# Substitutions in a minibinder against a NifU N-terminal domain protein

The target is the NIF system FeS cluster assembly NifU N-terminal domain-containing protein from an unclassified Fromanvirus.

Target sequence: MSSLYQEVILDHFKNPRNHGLAEVFDAEGFAVSSVCGDEARVRLTVTAGGVRMTHEVTGCAISQAAASALSEALEGVPADDIPAVLSQFSGAVRGQETTLDGDAAAFSGVSKYPARIACALLAANAVKLAGNSFGYPLDS

Starting binder: SRREKIRKAIKKVAKEVEGAADLEEFVIMKLSEQENPTEEEITEAIRRVFGPPSETTKTVITKVREKLKQ

In silico complex, binder last:
Amino acid sequence: MSSLYQEVILDHFKNPRNHGLAEVFDAEGFAVSSVCGDEARVRLTVTAGGVRMTHEVTGCAISQAAASALSEALEGVPADDIPAVLSQFSGAVRGQETTLDGDAAAFSGVSKYPARIACALLAANAVKLAGNSFGYPLDS
Amino acid sequence: SRREKIRKAIKKVAKEVEGAADLEEFVIMKLSEQENPTEEEITEAIRRVFGPPSETTKTVITKVREKLKQ
């Protein structure tokens, strides 16, 4: 029986991966929830080996855990693939079928709690904003 | 017991405050790390689970404290 309390989500809340903003980075994004004022700041570092996302979230347990799980889903992903990973994560949070692997897939349970969907997507929004400043032309 | 009283207070408040029911287990689990949590530790657990001060967070804290006094 799926619930918002799953061991995977709890683990990411208690033991966040990639937590703490890297001092050296290629792009930064900052998202604020218009509903509750929760904040997520992310930094992207891109190498030949792919992306590394670091994060700092001021928000509920779901916002914090989602940032952790998303950072794992993005680990080592080519920068051009970031939009696809974000799309699949957002779909999972909204209850859509997704090919997302790993712990981030557990966030499909959030779809049963509409009030938490915005929390779960906050870090993804911050990554999208970082991507815009990192490699996307503002006019395109 | 005090632990059971705290658990019952959190559950009751979670039913009374919109948006609190989905996070009640996170608060209970966070407090399970402490044998006999103080009022400050209960408040901090709620803040960590619900996030920075908001009307929901403040309401949950206030209502839990009131139930534990009675």
């Amino acid at each position: 029986m799926s619930s918002l309390y799953q061991e995977v989500i709890l683990d990411h809340f208690k033991n966040p991966r990639n937590h703490g903003l890297a001092e050296v980075f290629d792009a930064e994004g900052f998202a604020v929830s218009s509903v509750c004022g929760d904040e997520a700041r992310v930094r992207l570092t891109v190498t030949a080996g792919g992306v590394r996302m670091t994060h700092e979230v001021t928000g509920c347990a779901i916002s914090q855990a989602a940032a952790s799980a998303l950072s794992e889903a993005l680990e080592g992903v080519p920068a051009d693939d970031i939009p696809a990973v974000l799309s699949q994560f957002s779909g999972a949070v909204r209850g859509q079928e997704t090919t997302l692997d790993g712990d981030a897939a557990a966030f499909s349970g959030v779809s049963k709690y509409p009030a938490r969907i915005a929390c779960a997507l906050l870090a993804a929004n911050a990554v999208k904003l970082a991507g815009n400043s990192f490699g996307y032309p503002l006019d395109s | 017991s005090r632990r059971e009283k705290i658990r019952k207070a959190i559950k009751k408040v979670a039913k009374e405050v919109e948006g609190a029911a989905d996070l009640e287990e996170f608060v209970i689990m966070k407090l399970s790390e402490q044998e006999n949590p103080t009022e400050e530790e209960i408040t901090e657990a709620i803040r960590r689970v619900f996030g920075p001060p908001s009307e929901t967070t403040k309401t949950v804290i206030t209502k839990v404290r009131e139930k534990l006094k009675q």

All structures and binding effects here are computed rather than measured, and may be mistaken.

## Round 1: D22E/F26I/F50V

The substitutions D22E/F26I/F50V are expected to hurt. In the starting binder, loop residue D22 forms a salt bridge with target R116 and lies against target L4 and Y113. F26, on helix 2, rests on a hydrophobic target patch of Y5, I9, L10, A61 and I62, while F50, on helix 3, only grazes target C60 and R116.

The variant cannot be placed reliably on the target. A longer acid could misalign the salt bridge, and isoleucine could cover less of the patch, but these effects cannot be separated. The start remains the working design.

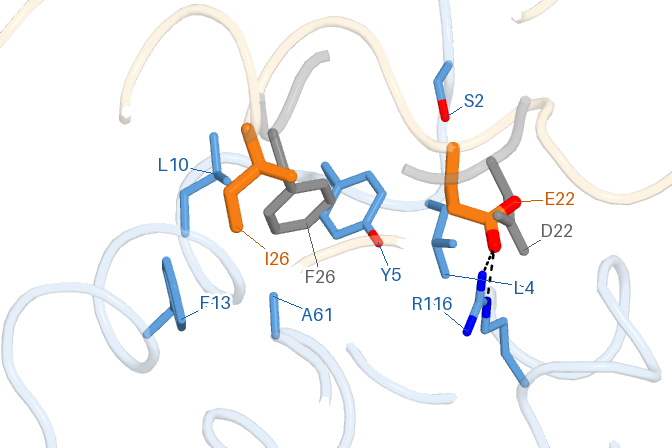
F26I and D22E near target Y5, L10 and R116, with old side chains gray, new ones orange and target residues blue. In every panel, a dashed line is a polar contact in that particular model; the text goes by what most predictions agree on, which may be fewer bonds.

## Round 2: D22A/L23Y/E25D

Predicted affinity is lower with D22A/L23Y/E25D. Alanine removes the charge that pairs with target R116, and tyrosine adds bulk where binder L23 fits against target I62 and R116. Aspartate shortens the helix 2 side chain that leans on target Y5. Any of these could matter, and with the variant's binding mode uncertain, its new contacts are unknown.

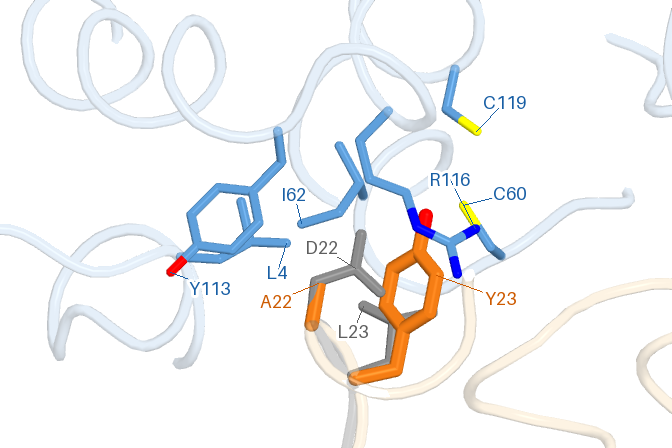
L23Y and D22A, laid onto the earlier design's pose, beside target I62, Y113 and R116.

## Round 3: F50L

On its own, F50L is expected to hurt, so the phenylalanine stays. The ring makes only glancing contact with target C60 and R116, yet the leucine variant has no dependable placement. Position 50 may help support the binder's own structure in this sequence, but its target contacts do not explain the result.

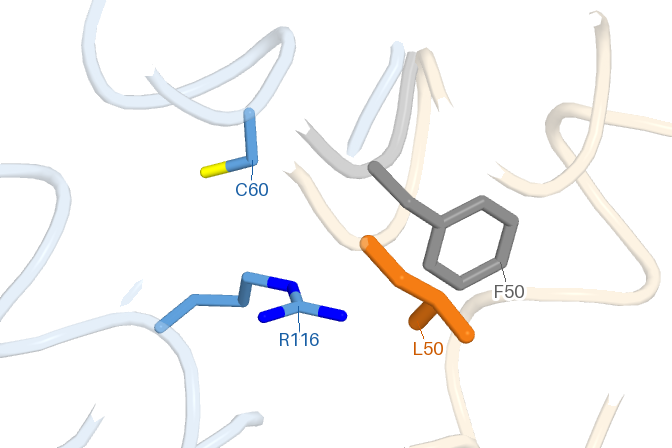
F50L beside target C60 and R116.

## Round 4: E33W/P52N

With E33W/P52N, predicted affinity is lower. Binder E33, on helix 2, makes a salt bridge with target K14, and P52, in the loop after helix 3, sits against target T58 and G59. Tryptophan cannot replace the charge pair, and asparagine lacks proline's backbone restraint. Either loss is a plausible cause, though the modelled complex is too uncertain to show what replaces these contacts.

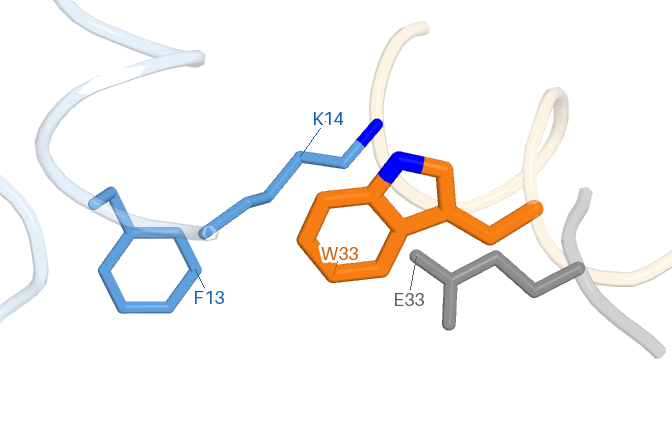
E33W near target F13 and K14.

## Round 5: K69R

K69R is expected to hurt and is not kept. The lysine, on binder helix 4, has no persistent contact with the target, and arginine preserves its charge. Even so, the variant has no reliable bound arrangement. The contacts offer no explanation, which is a reason for caution in interpreting the other losses from this starting design.

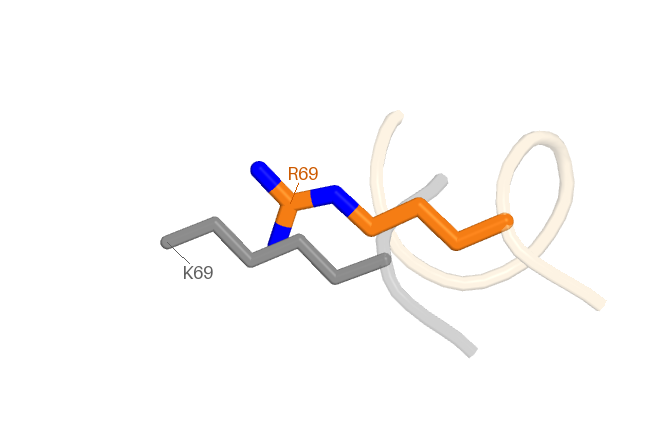
K69R, with no target residue close enough to be drawn.

## Round 6: L23I/F50W

Pairing the substitutions L23I/F50W gives lower predicted affinity. Both binder positions border target R116, with L23 also against target I62 and F50 brushing target C60. Branching closer to the backbone at 23 or a larger ring at 50 might fit this region poorly, but there is no trustworthy model of the variant complex to check against.

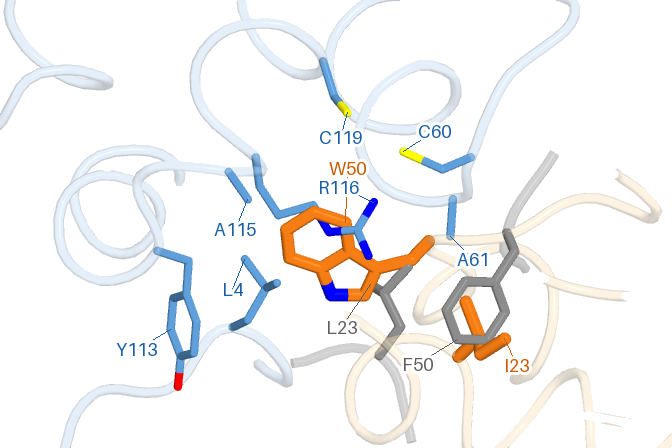
F50W and L23I, superimposed on the earlier design's pose, near target C60, Y113 and R116.

## Round 7: V49L/F50L

V49L/F50L, on helix 3, is expected to hurt. Binder V49 touches the ring of target F13 and forms a backbone-to-backbone hydrogen bond with target A61. Such a bond needs the chains close together, so a longer side chain might interfere. However, the variant's position is unresolved, and F50L alone is already unfavorable in this background, so V49L cannot be singled out.

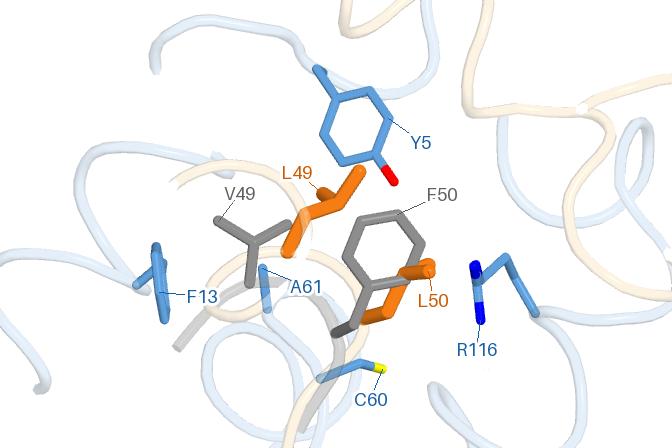
V49L and F50L with target F13, C60, A61 and R116.

## Round 8: D22A/L23K/G51V

Predicted affinity is lower for D22A/L23K/G51V, and the start is still the working design. The binder loses the acid that pairs with target R116 and gains a lysine beside that arginine, which could turn attraction into repulsion. Valine also adds a side chain where loop residue G51 skims target G59 and C60. No clear binding mode emerges to distinguish these possibilities.

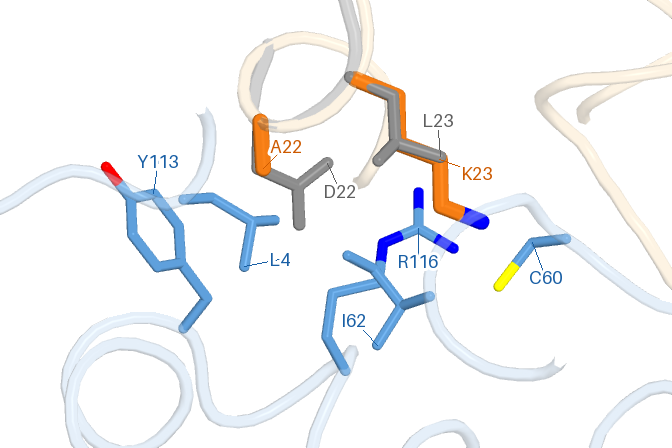
D22A and L23K, laid onto the earlier design's pose, near target I62, Y113 and R116.

## Round 9: P53H/E55P/T59E

P53H/E55P/T59E is expected to help, and this variant becomes the working design. None of the original residues contacts the target steadily. The new loop histidine lightly touches target C36, G37 and T58, while P55 and E59, on helix 4, make no lasting contact. Elsewhere, binder M29 gains packing against target F13, while binder F26 loses target I62 and binder P52 loses target G59.

The benefit might come from the histidine's reach, or from relocating a proline and so reshaping the turn into helix 4. No single substitution can take the credit.

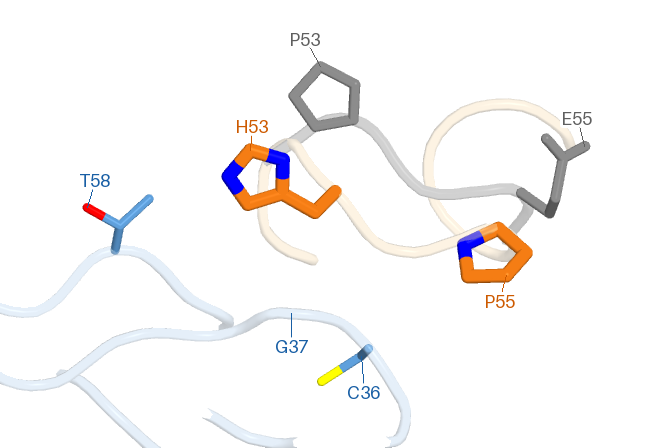
P53H and E55P, with target C36, G37 and T58.

## Round 10: E24D/V49A

Against the new working design, E24D/V49A has much lower predicted affinity. Binder E24, on helix 2, has a backbone hydrogen bond with target Y5, and binder V49 engages target F13 and A61. Alanine would offer the F13 ring far less surface, while aspartate is less suited to a helix's interior than glutamate. Either might contribute, and the variant cannot be positioned with confidence.

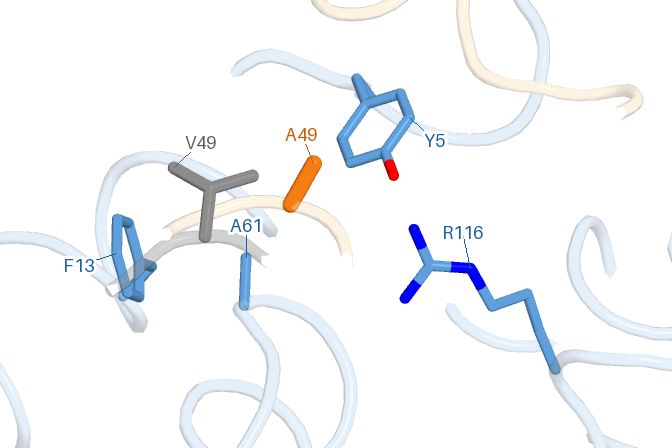
V49A among target Y5, F13, A61 and R116.

## Round 11: R48E

Predicted affinity is higher with R48E, which joins the working design. This helix 3 position keeps its backbone hydrogen bond with target Q64, and the glutamate now also lies against target F13. Meanwhile, binder F26 and M29 lose contact with that ring, and M29 also leaves target K14.

The gain belongs to this substitution, though its mechanism is an inference. The glutamate's methylene groups may suit the aromatic surface, or the charge reversal may improve local electrostatics. No new salt bridge appears.

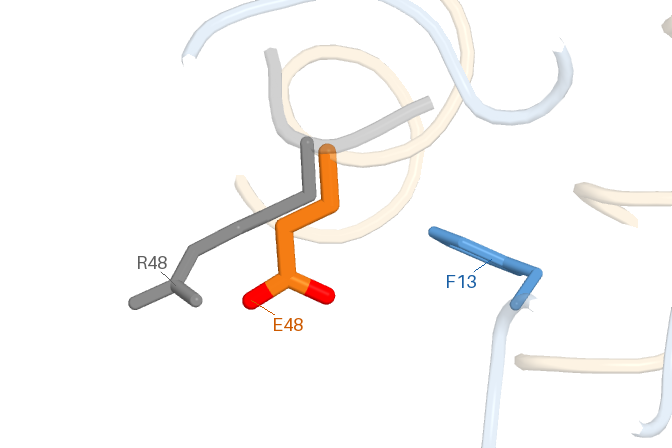
R48E beside target F13.

## Round 12: F50V

F50V is expected to hurt and is set aside. Valine retains a light touch on target C60 but no longer reaches target R116. The loss comes even though binder F26 regains target F13 and I62, and binder M29 regains target K14, so added contacts need not mean a better design. A short, β-branched residue may fill this space less well or be less comfortable in helix 3.

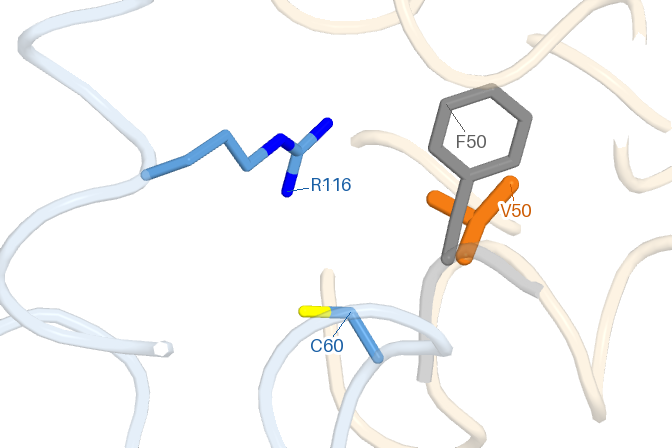
F50V beside target C60 and R116.

## Round 13: F26I/V49T/P52T

The combination F26I/V49T/P52T is expected to hurt badly. In the working design, F26 covers target I9, L10 and A61, V49 meets target F13 and A61, and P52 rests on target T58. The substitutions remove an aromatic ring, introduce a hydroxyl at a hydrophobic contact and free the loop backbone. The bound arrangement becomes uncertain, perhaps because several packing sites are disturbed together.

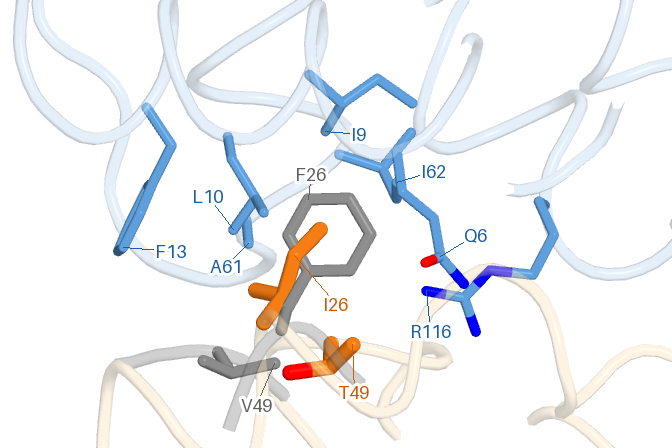
F26I and V49T with target I9, L10, F13 and A61.

## Round 14: F50V/P52T/V64I

For F50V/P52T/V64I, predicted affinity is far lower, and no reliable complex emerges. F50V alone costs less, which suggests a further penalty from its companions. P52T replaces the proline against target T58, as in the previous round. However, binder V64, on helix 4, could matter through the fold despite having no steady target contact.

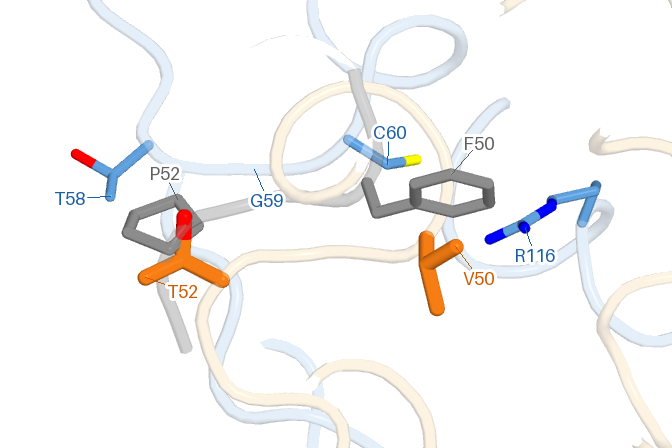
F50V and P52T near target T58, G59, C60 and R116.

## Round 15: E33K

E33K is expected to hurt substantially, so the glutamate stays. Its salt bridge with target K14 disappears, and the new lysine finds no stable partner on the target. Placing like charges near each other probably adds to the cost. Unlike round 4, this comparison isolates position 33.

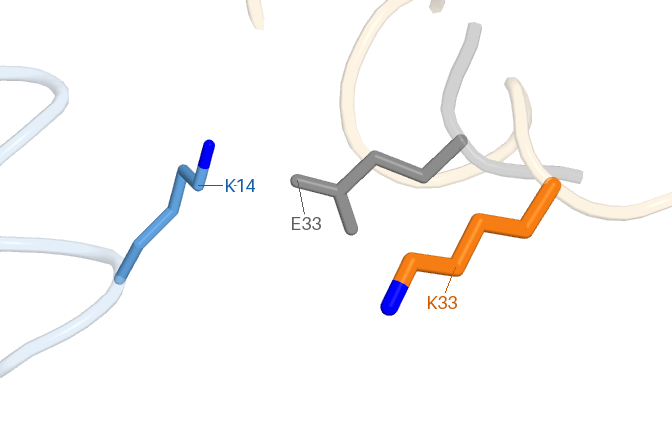
E33K near target K14.

## Round 16: A14M/F50L

With A14M/F50L, predicted affinity is higher, and both substitutions are carried forward. Binder position 14, on helix 1, has no steady target contact before or after, and L50 grazes target C60 and R116 just as phenylalanine does. These contacts do not explain the gain.

F50L alone is unfavorable in round 3, so either its effect depends on the surrounding sequence or M14 outweighs it. A larger residue at 14 might compensate for a smaller one at 50 within the binder, but that is conjecture.

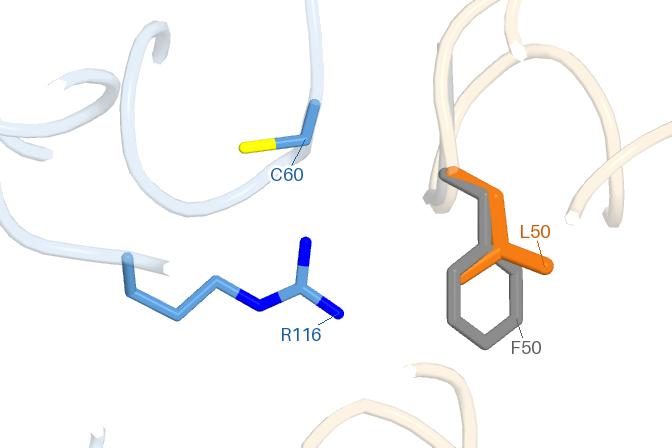
F50L with target C60 and R116.

## The final design

The best design carries A14M/R48E/F50L/P53H/E55P/T59E. Its predicted affinity is much higher than the start's, and its interface is modelled with confidence.

Final sequence: SRREKIRKAIKKVMKEVEGAADLEEFVIMKLSEQENPTEEEITEAIREVLGPHSPTTKEVITKVREKLKQ

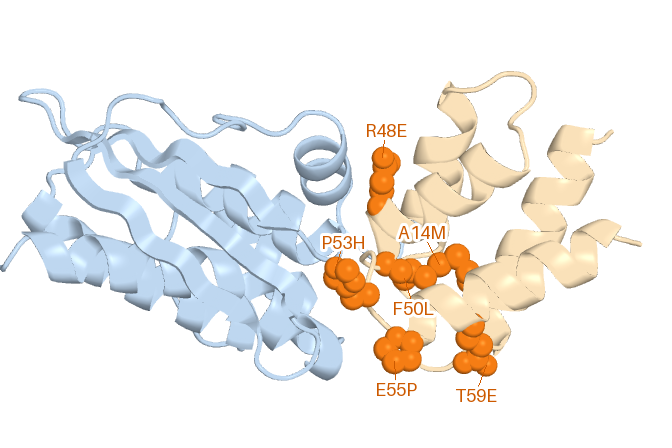
The whole final complex, with the target pale blue, the binder pale orange and side chains that differ from the start as orange spheres.

## What this target wants from a binder

The predictions favor a hydrophobic center. Binder F26 spreads its ring over target Y5, I9, L10, F13, A61 and I62, flanked by binder L23 and M29. Binder V49 and K30 also pack against target F13. Backbone hydrogen bonds link binder G19, E48 and V49 to target R116, Q64 and A61, respectively, and binder P52 rests on target T58.

Around that center, the predictions favor acids. Binder D22 pairs with target R116 and hydrogen-bonds to target Y5, while binder E25 bonds to the backbone of target L4 and Y5. Single substitutions support glutamate over arginine at binder position 48 and over lysine at 33, although the salt bridge to target K14 is not among the final model's main contacts.

The changes to avoid most clearly are lysine at 33 and valine at 50, whereas leucine at 50 is acceptable in the final context. Combinations that replace D22, L23, F26, V49 or P52 all lower predicted affinity, so these residues are best retained, though none is tested alone. The predicted gains come from keeping them and adjusting nearby positions and the supporting scaffold.